# Mutating a nanobody against a Sphingomonadaceae DUF2285 domain-containing protein

Target, the DUF2285 domain-containing protein: MPCTVFEVRRLAPEASVATRYDQQHFVTYARLLSAERAGADWREAASSILLCDVDRDPDGSRQCWESHLARAHWVVGA

Starting nanobody, numbered sequentially along the chain: QVQLVESGGGLVQAGGSLRLSCAASGSISNILRMGWYRQAPGKQRELVAAILIGDIIEYADSVKGRFTISRDNAKNTVYLQMNSLKPGDTAVYYCNLRLFIGIEIEDYWGQGTQVTVSS

Folding the sequences together gives this model.
Amino acid sequence: MPCTVFEVRRLAPEASVATRYDQQHFVTYARLLSAERAGADWREAASSILLCDVDRDPDGSRQCWESHLARAHWVVGA
Amino acid sequence: QVQLVESGGGLVQAGGSLRLSCAASGSISNILRMGWYRQAPGKQRELVAAILIGDIIEYADSVKGRFTISRDNAKNTVYLQMNSLKPGDTAVYYCNLRLFIGIEIEDYWGQGTQVTVSS
């Protein structure tokens, strides 16, 4: 499979319907949910999964993690 | 189009076991959730067990330790092994599949299979 890299935005979509961003990032969502289930620290998930620079921008990294995790839960409907 | 075919329900005495199967066919990719819900007469449909993306498994508290969900990805089939059945498990059990169809999220449901647990 060719390596296709989709940019992670600062905030996940808030639309009431699925978006192309969601389809392109469902693996990212899966990794976030797995990390949450494993009890991973949000800083670790933000840096390793969302590629945030947590040390440089902790507030922005937190918001990125929160929005994408919430979106992941919405996408799976659980 | 996706079609779900459930099987394995029936009548069983308390303490017994049943294994439910749900085979999914059609255009299947990007599965978000696959699992089982149940509805008893006069009650709302409730989650029993589901496999989410990331291989996360969720169970209702009332079935933990007694029920086991699993899947065979090659067959697009999900199973529910139900052990130590109680009369309170009596319900119609519905298979659910949630997935992307194109860019849209779709939920598909089976027609349901009756499970009746006699005392």

All structures and mutation effects here come from computation rather than experiment.

## Ile53Val

The Ile53Val mutant is predicted to bind neither better nor worse than the starting nanobody, which remains the template. In CDR2, isoleucine lies against target Tyr29, Ala30, Leu33 and Val76, while the shorter valine meets target Phe26 and Val27. Trading one hydrophobic patch for another seems to come out even.

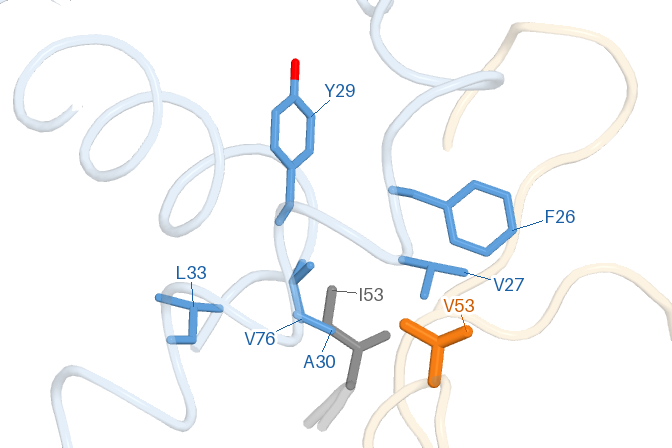
Ile53Val near target Phe26, Val27 and Ala30, with the old side chain gray, the new one orange and target residues blue. Each close-up shows one of several predicted models, with close polar atoms joined by dashes; the text goes by what most predictions agree on, which may be fewer bonds.

## Ile53Val, Phe100Tyr and Ile103Asn

Compared with the template, this mutant shows a gain in predicted affinity, and all three mutations carry forward. In CDR3, Tyr100 leaves target Asp22 and Val75 for Ala18 and Phe26, and adds a hydrogen bond to Gln23. Asn103 gives up isoleucine's contact with target Arg20.

The nanobody also shifts, bringing its Leu52 against target Ala30 and Val76. Ile53Val alone is neutral, so the CDR3 changes probably matter, though their shares cannot be separated.

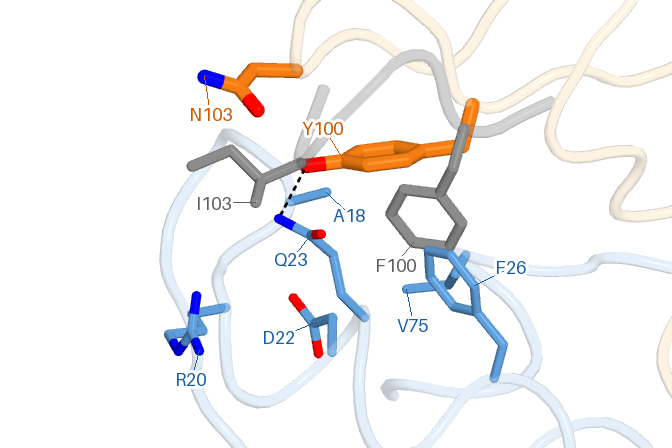
Phe100Tyr and Ile103Asn beside target Ala18, Arg20, Gln23 and Phe26.

## Leu32Met and Tyr100Asp

With these mutations in place, the nanobody is expected to bind far worse than the template. Asp100 hydrogen-bonds to target Gln23 but loses the ring's packing, and Met32 in CDR1 keeps target Phe26 but loses Val75. The binding orientation moves too. A short, charged side chain is probably a poor substitute for a ring here.

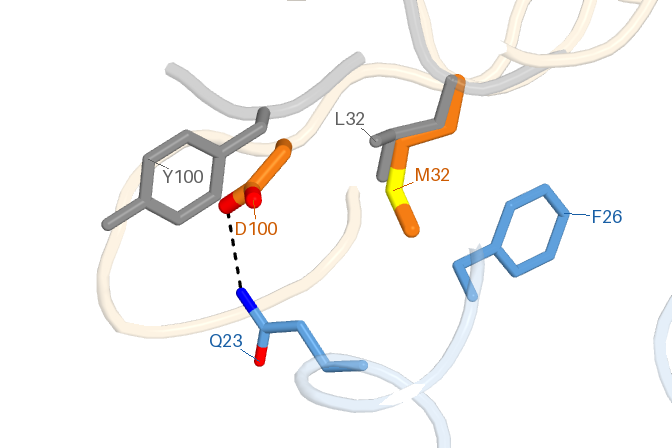
Tyr100Asp and Leu32Met near target Gln23 and Phe26, with the old binder superimposed on the new pose.

## Val53Ala and Ile105Val

In this mutant, predicted recognition of the target is much poorer than in the template. Ala53 still reaches target Phe26 and Val27. In CDR3, Ile105 rests against target Ala18, Trp74 and Val75, whereas valine only grazes Ala18 and Val75. Both mutations remove carbon, so looser hydrophobic packing is a reasonable explanation.

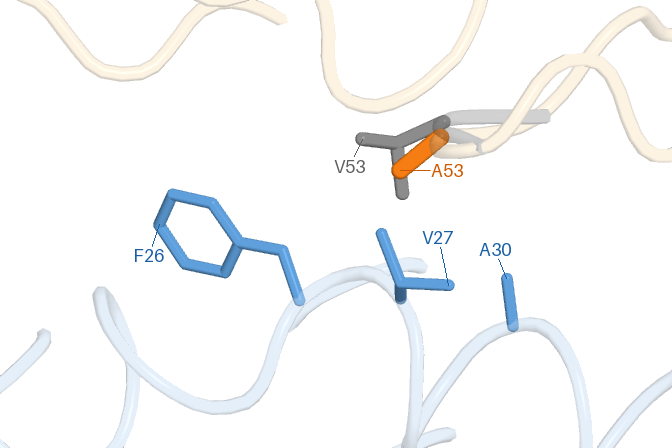
Val53Ala beside target Phe26, Val27 and Ala30.

## Met34Val and Leu99Arg

This pair is predicted to favor complex formation, and both mutations join the template. Neither position 34 in CDR1 nor 99 in CDR3 touches the target consistently, before or after.

The effect looks indirect, perhaps through the shape of CDR3. The binder's Gly102 backbone gains a hydrogen bond to target Gln23, while Asn103 gains packing with target Val17 and a backbone-to-backbone hydrogen bond with Ala18. Binder Tyr100 lets go of that alanine.

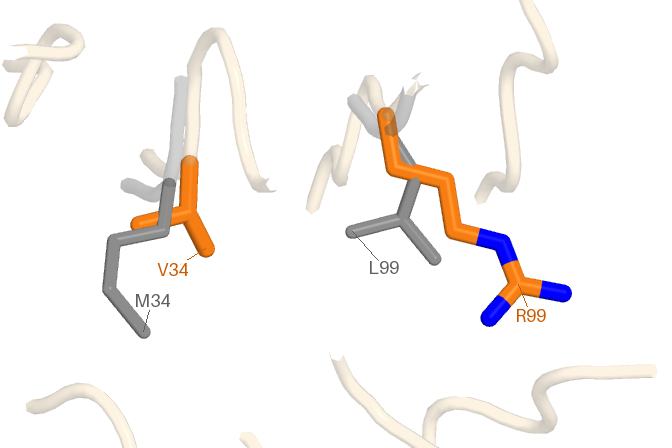
Met34Val and Leu99Arg, with no target residue near enough to draw.

## Tyr100Phe

In the model, Tyr100Phe looks like a far worse binder than the template. Tyrosine sits against target Gln23 and Phe26, and phenylalanine additionally reaches Ala18, Asp22 and Val75. However, the backbone hydrogen bonds of binder Gly102 and Asn103 disappear. Only a hydroxyl has been removed, so it may position the ring in a way that lets the neighboring loop dock.

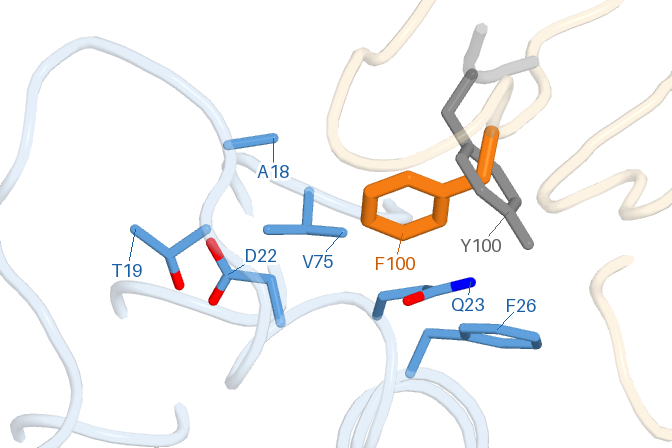
Tyr100Phe among target Ala18, Asp22, Gln23, Phe26 and Val75.

## Glu58Ala and Tyr100Arg

Relative to the template, this mutant shows a large loss of computed affinity. Ala58 in CDR2 gives up glutamate's salt bridge to target Arg37 and its packing with Ser34 and Arg37. Arg100 still meets target Gln23 and Phe26, but binder Gly102 loses its hydrogen bond. Either mutation could be responsible.

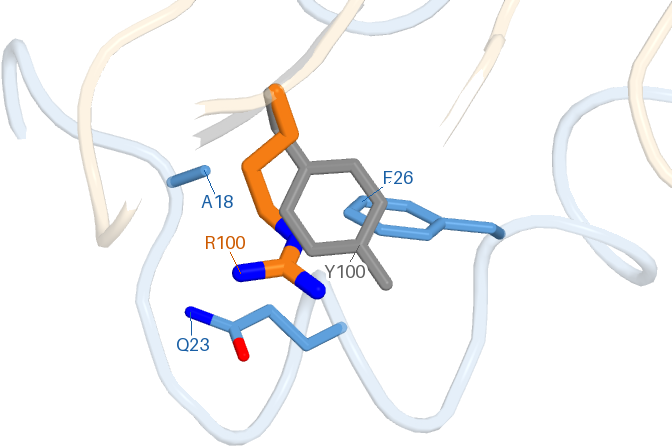
Tyr100Arg beside target Ala18, Gln23 and Phe26.

## Leu32Tyr, Gly54Val and Arg98Leu

With these three in place, binding is expected to be far weaker than the template's, and no reliable binding mode emerges. Leucine cannot reproduce the side-chain hydrogen bonds from CDR3's Arg98 to the backbone of target Trp74 and Val75. Added bulk at binder positions 32 and 54 may also crowd target Phe26 and Val27.

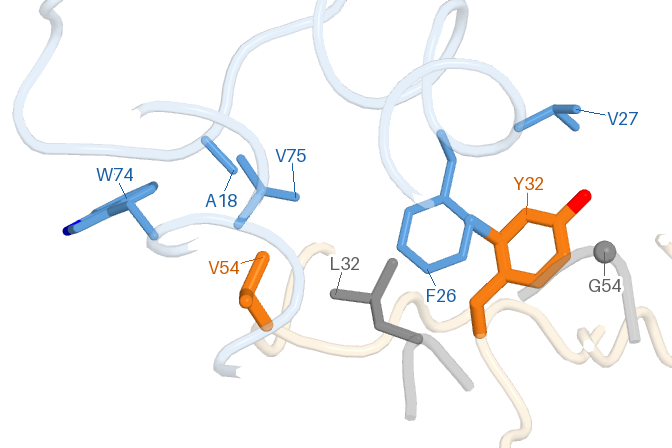
Leu32Tyr and Gly54Val with target Phe26, Val27 and Val75.

## Gly102Glu, Asn103Trp and Glu104Ala

Modelled recognition is poorer in this CDR3 mutant than in the template. Trp103 keeps the backbone bond to target Ala18 but trades Val17 for Thr19, Arg20 and Gln23. Neither Glu102 nor Ala104 makes a lasting contact. Losing glycine's hydrogen bond to target Gln23 may outweigh whatever the large ring adds.

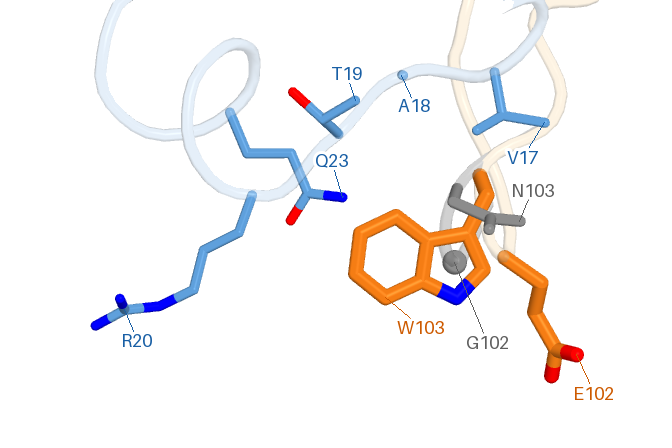
Asn103Trp and Gly102Glu near target Val17, Ala18, Arg20 and Gln23.

## Leu52His, Gly102Tyr and Glu104Tyr

This combination is predicted to strongly disfavor complex formation, and the nanobody cannot be placed with confidence. In the template, CDR2's Leu52 occupies a nonpolar patch of target Ala30, Leu33 and Val76, which probably suits polar histidine poorly. Replacing the flexible Gly102 could also distort CDR3.

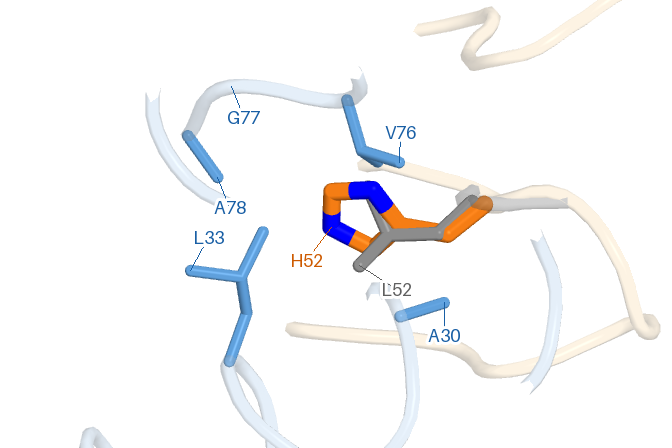
Leu52His with target Ala30, Leu33 and Val76.

## Asn103Asp

Asn103Asp looks, by prediction, like neither a better nor a worse binder, so the template keeps asparagine. Both residues touch target Val17 and pair with the backbone of Ala18. A main-chain bond needs no side-chain amide, which may explain why the similarly shaped aspartate is tolerated.

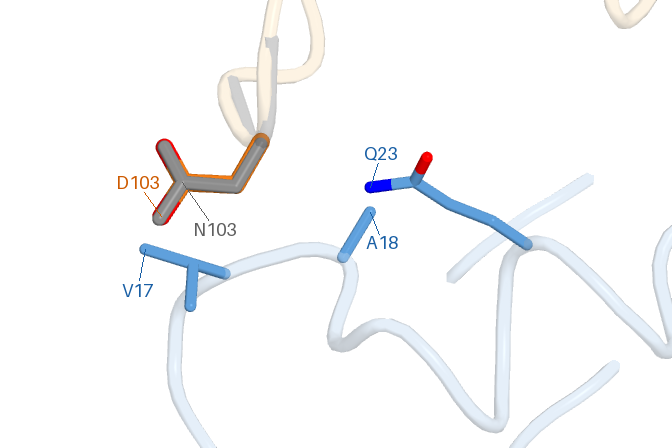
Asn103Asp beside target Val17, Ala18 and Gln23.

## Leu52Ile, Ile56Trp and Tyr100Ser

Against the template, this mutant shows a steep drop in predicted affinity. Ile52 only brushes target Ala30 and Val76, and Ser100 retains target Phe26 but not Gln23. In CDR2, Trp56 meets target Leu33 and Ser34 instead of Ala30 and Arg31. Packing changes in both loops, so no single mutation can be blamed.

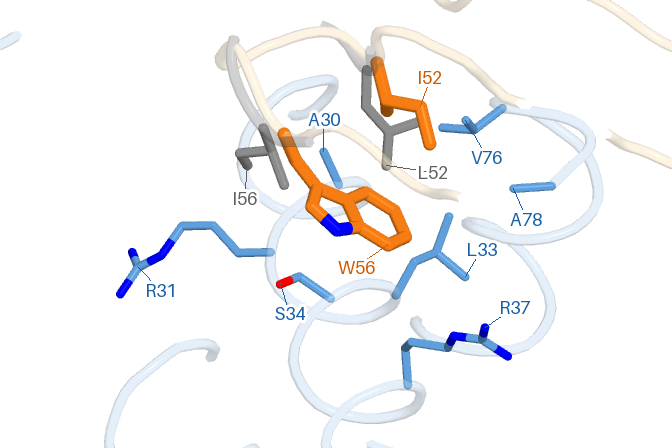
Ile56Trp and Leu52Ile near target Ala30, Leu33, Ser34 and Val76.

## Gly54Asn, Asn103Asp and Glu104Ile

Carrying these mutations, the nanobody is expected to bind much worse than the template. The contacts do not explain it: Asn54 touches target Val27 more fully than glycine, and positions 103 and 104 keep their partners. Since Asn103Asp alone is neutral, suspicion falls on the other two mutations or on the combination.

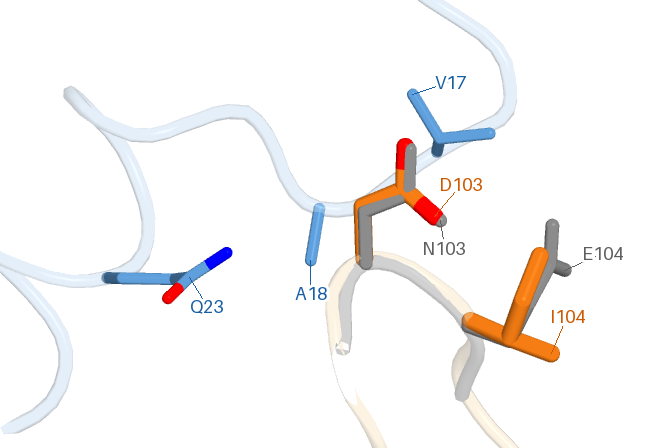
Asn103Asp and Glu104Ile near target Val17, Ala18 and Gln23.

## Glu58Trp and Ile105Phe

Here, computed recognition is poorer than in the template. Trp58 lies against target Arg37 without the salt bridge or the Ser34 contact. Phe105 keeps isoleucine's partners, but binder Tyr100 now hydrogen-bonds to target Ala18, and binder Gly102 and Asn103 lose their backbone bonds. The larger residue at 105 may be rearranging CDR3.

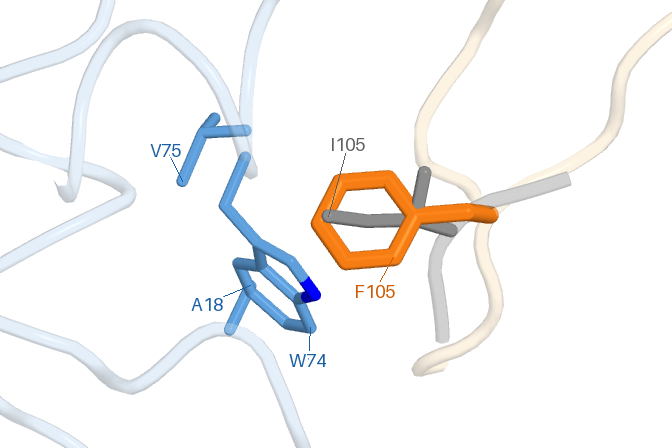
Ile105Phe against target Ala18, Trp74 and Val75.

## Leu32Ile, Tyr100Trp and Asn103Tyr

These mutations are predicted to disfavor complex formation heavily. Ile32 adds target Val76, Trp100 spreads onto target Ala18, Asp22 and Val75, and Tyr103 hydrogen-bonds to target Arg20. Meanwhile, the backbone pairing with target Ala18 is lost, and binder Leu52 and Ile105 shed some packing. The new contacts apparently displace more useful ones.

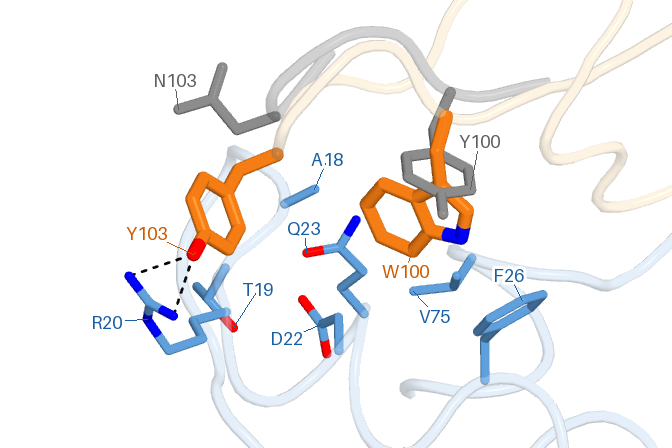
Tyr100Trp and Asn103Tyr among target Ala18, Arg20, Gln23 and Phe26.

## Leu32Gln, Val53Tyr and Asp107Glu

This mutant is modelled as a far worse binder than the template, with no dependable docking position. Binder Leu32 and Val53 both cover target Phe26 in the template, so glutamine may be too polar and tyrosine too large. Asp107 in CDR3 has no stable target contact to lose.

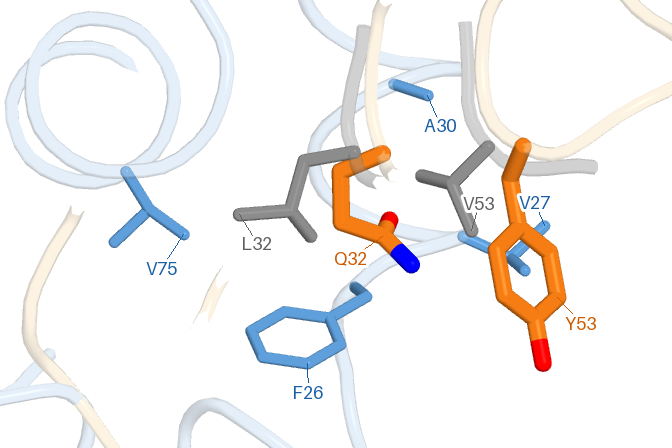
Val53Tyr and Leu32Gln near target Phe26 and Val27, with the mutant superimposed on the template's pose.

## Leu52Gly

Compared with the template, Leu52Gly shows a large loss of predicted affinity, and its placement becomes uncertain. Glycine removes the whole side chain that covers target Ala30, Leu33 and Val76. This single mutation suggests that leucine is a hydrophobic anchor, although added backbone flexibility could contribute.

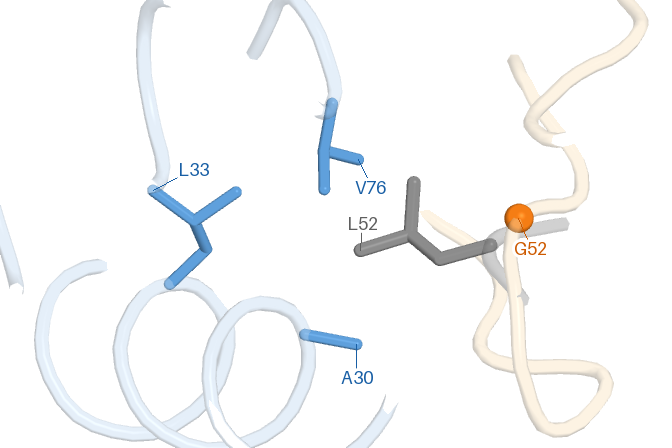
Leu52Gly with target Ala30, Leu33 and Val76.

## Val53Ala and Gly54Lys

With this pair in place, the nanobody is expected to bind far more weakly than the template. Ala53 keeps target Val27 but loses Phe26, and Lys54 leans on the same valine. Reduced packing could be the cause, or the CDR2 turn may depend on glycine's conformational freedom.

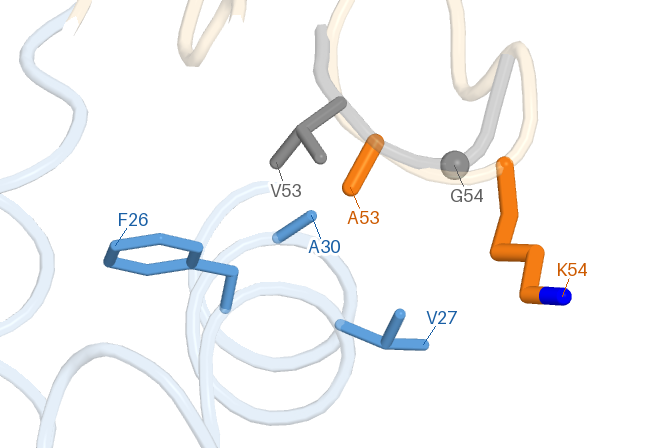
Val53Ala and Gly54Lys beside target Phe26, Val27 and Ala30.

## Glu58Ile

In the Glu58Ile mutant, predicted recognition improves over the template, and the mutation is kept. Isoleucine gives up the salt bridge to target Arg37 but still packs with Ser34 and Arg37. Surface salt bridges often gain little over contact with water, and a branched nonpolar side chain may fit this stretch of helix better.

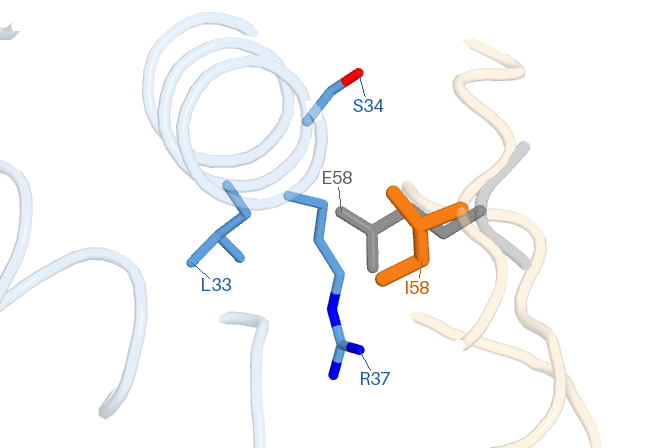
Glu58Ile beside target Leu33, Ser34 and Arg37.

## The resulting nanobody

The best design overall: QVQLVESGGGLVQAGGSLRLSCAASGSISNILRVGWYRQAPGKQRELVAAILVGDIIIYADSVKGRFTISRDNAKNTVYLQMNSLKPGDTAVYYCNLRRYIGNEIEDYWGQGTQVTVSS

It carries Met34Val, Ile53Val, Glu58Ile, Leu99Arg, Phe100Tyr and Ile103Asn. Its interface is confidently modelled, and it is predicted to bind far better than the starting nanobody.

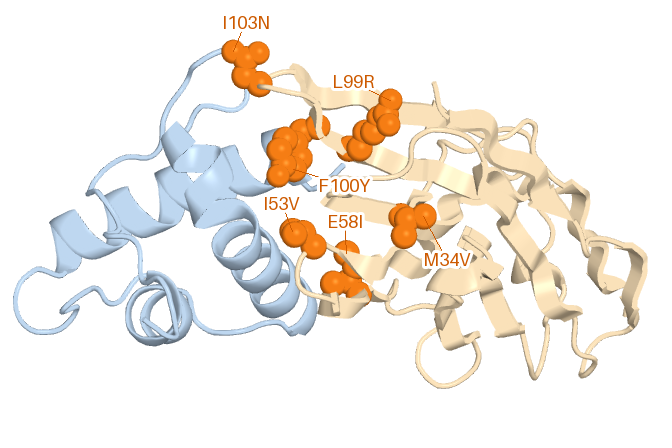
The final complex, with the target pale blue, the binder pale orange and side chains that differ from the start as orange spheres.

## What this target wants from a binder

Along the target's helical face from Phe26 to Arg37, the predictions favor medium-sized aliphatic side chains. Binder Leu52 covers target Ala30, Leu33 and nearby Val76, and binder Leu32 and Val53 share target Phe26. Binder Ile56 meets target Ala30 and Arg31, while Ile58 is preferred to glutamate beside target Arg37.

In CDR3, the favored design places Tyr100 against target Gln23 and Phe26, and every replacement of that tyrosine fares much worse, though only phenylalanine is tested alone. Binder Arg98 donates hydrogen bonds to the backbone of target Trp74 and Val75, with the binder's aliphatic Ile105 alongside. Gly102 and either asparagine or aspartate at 103 supply backbone bonds to target Gln23 and Ala18, apparently helped by the binder's Val34 and Arg99 together.

The predictions argue against stripping the side chain from binder position 52 or the hydroxyl from 100. With less certainty, because those mutations come in groups, they also discourage alanine at 53, replacing the glycines at 54 and 102, and adding large rings that gain contacts at the expense of CDR3's backbone hydrogen bonds.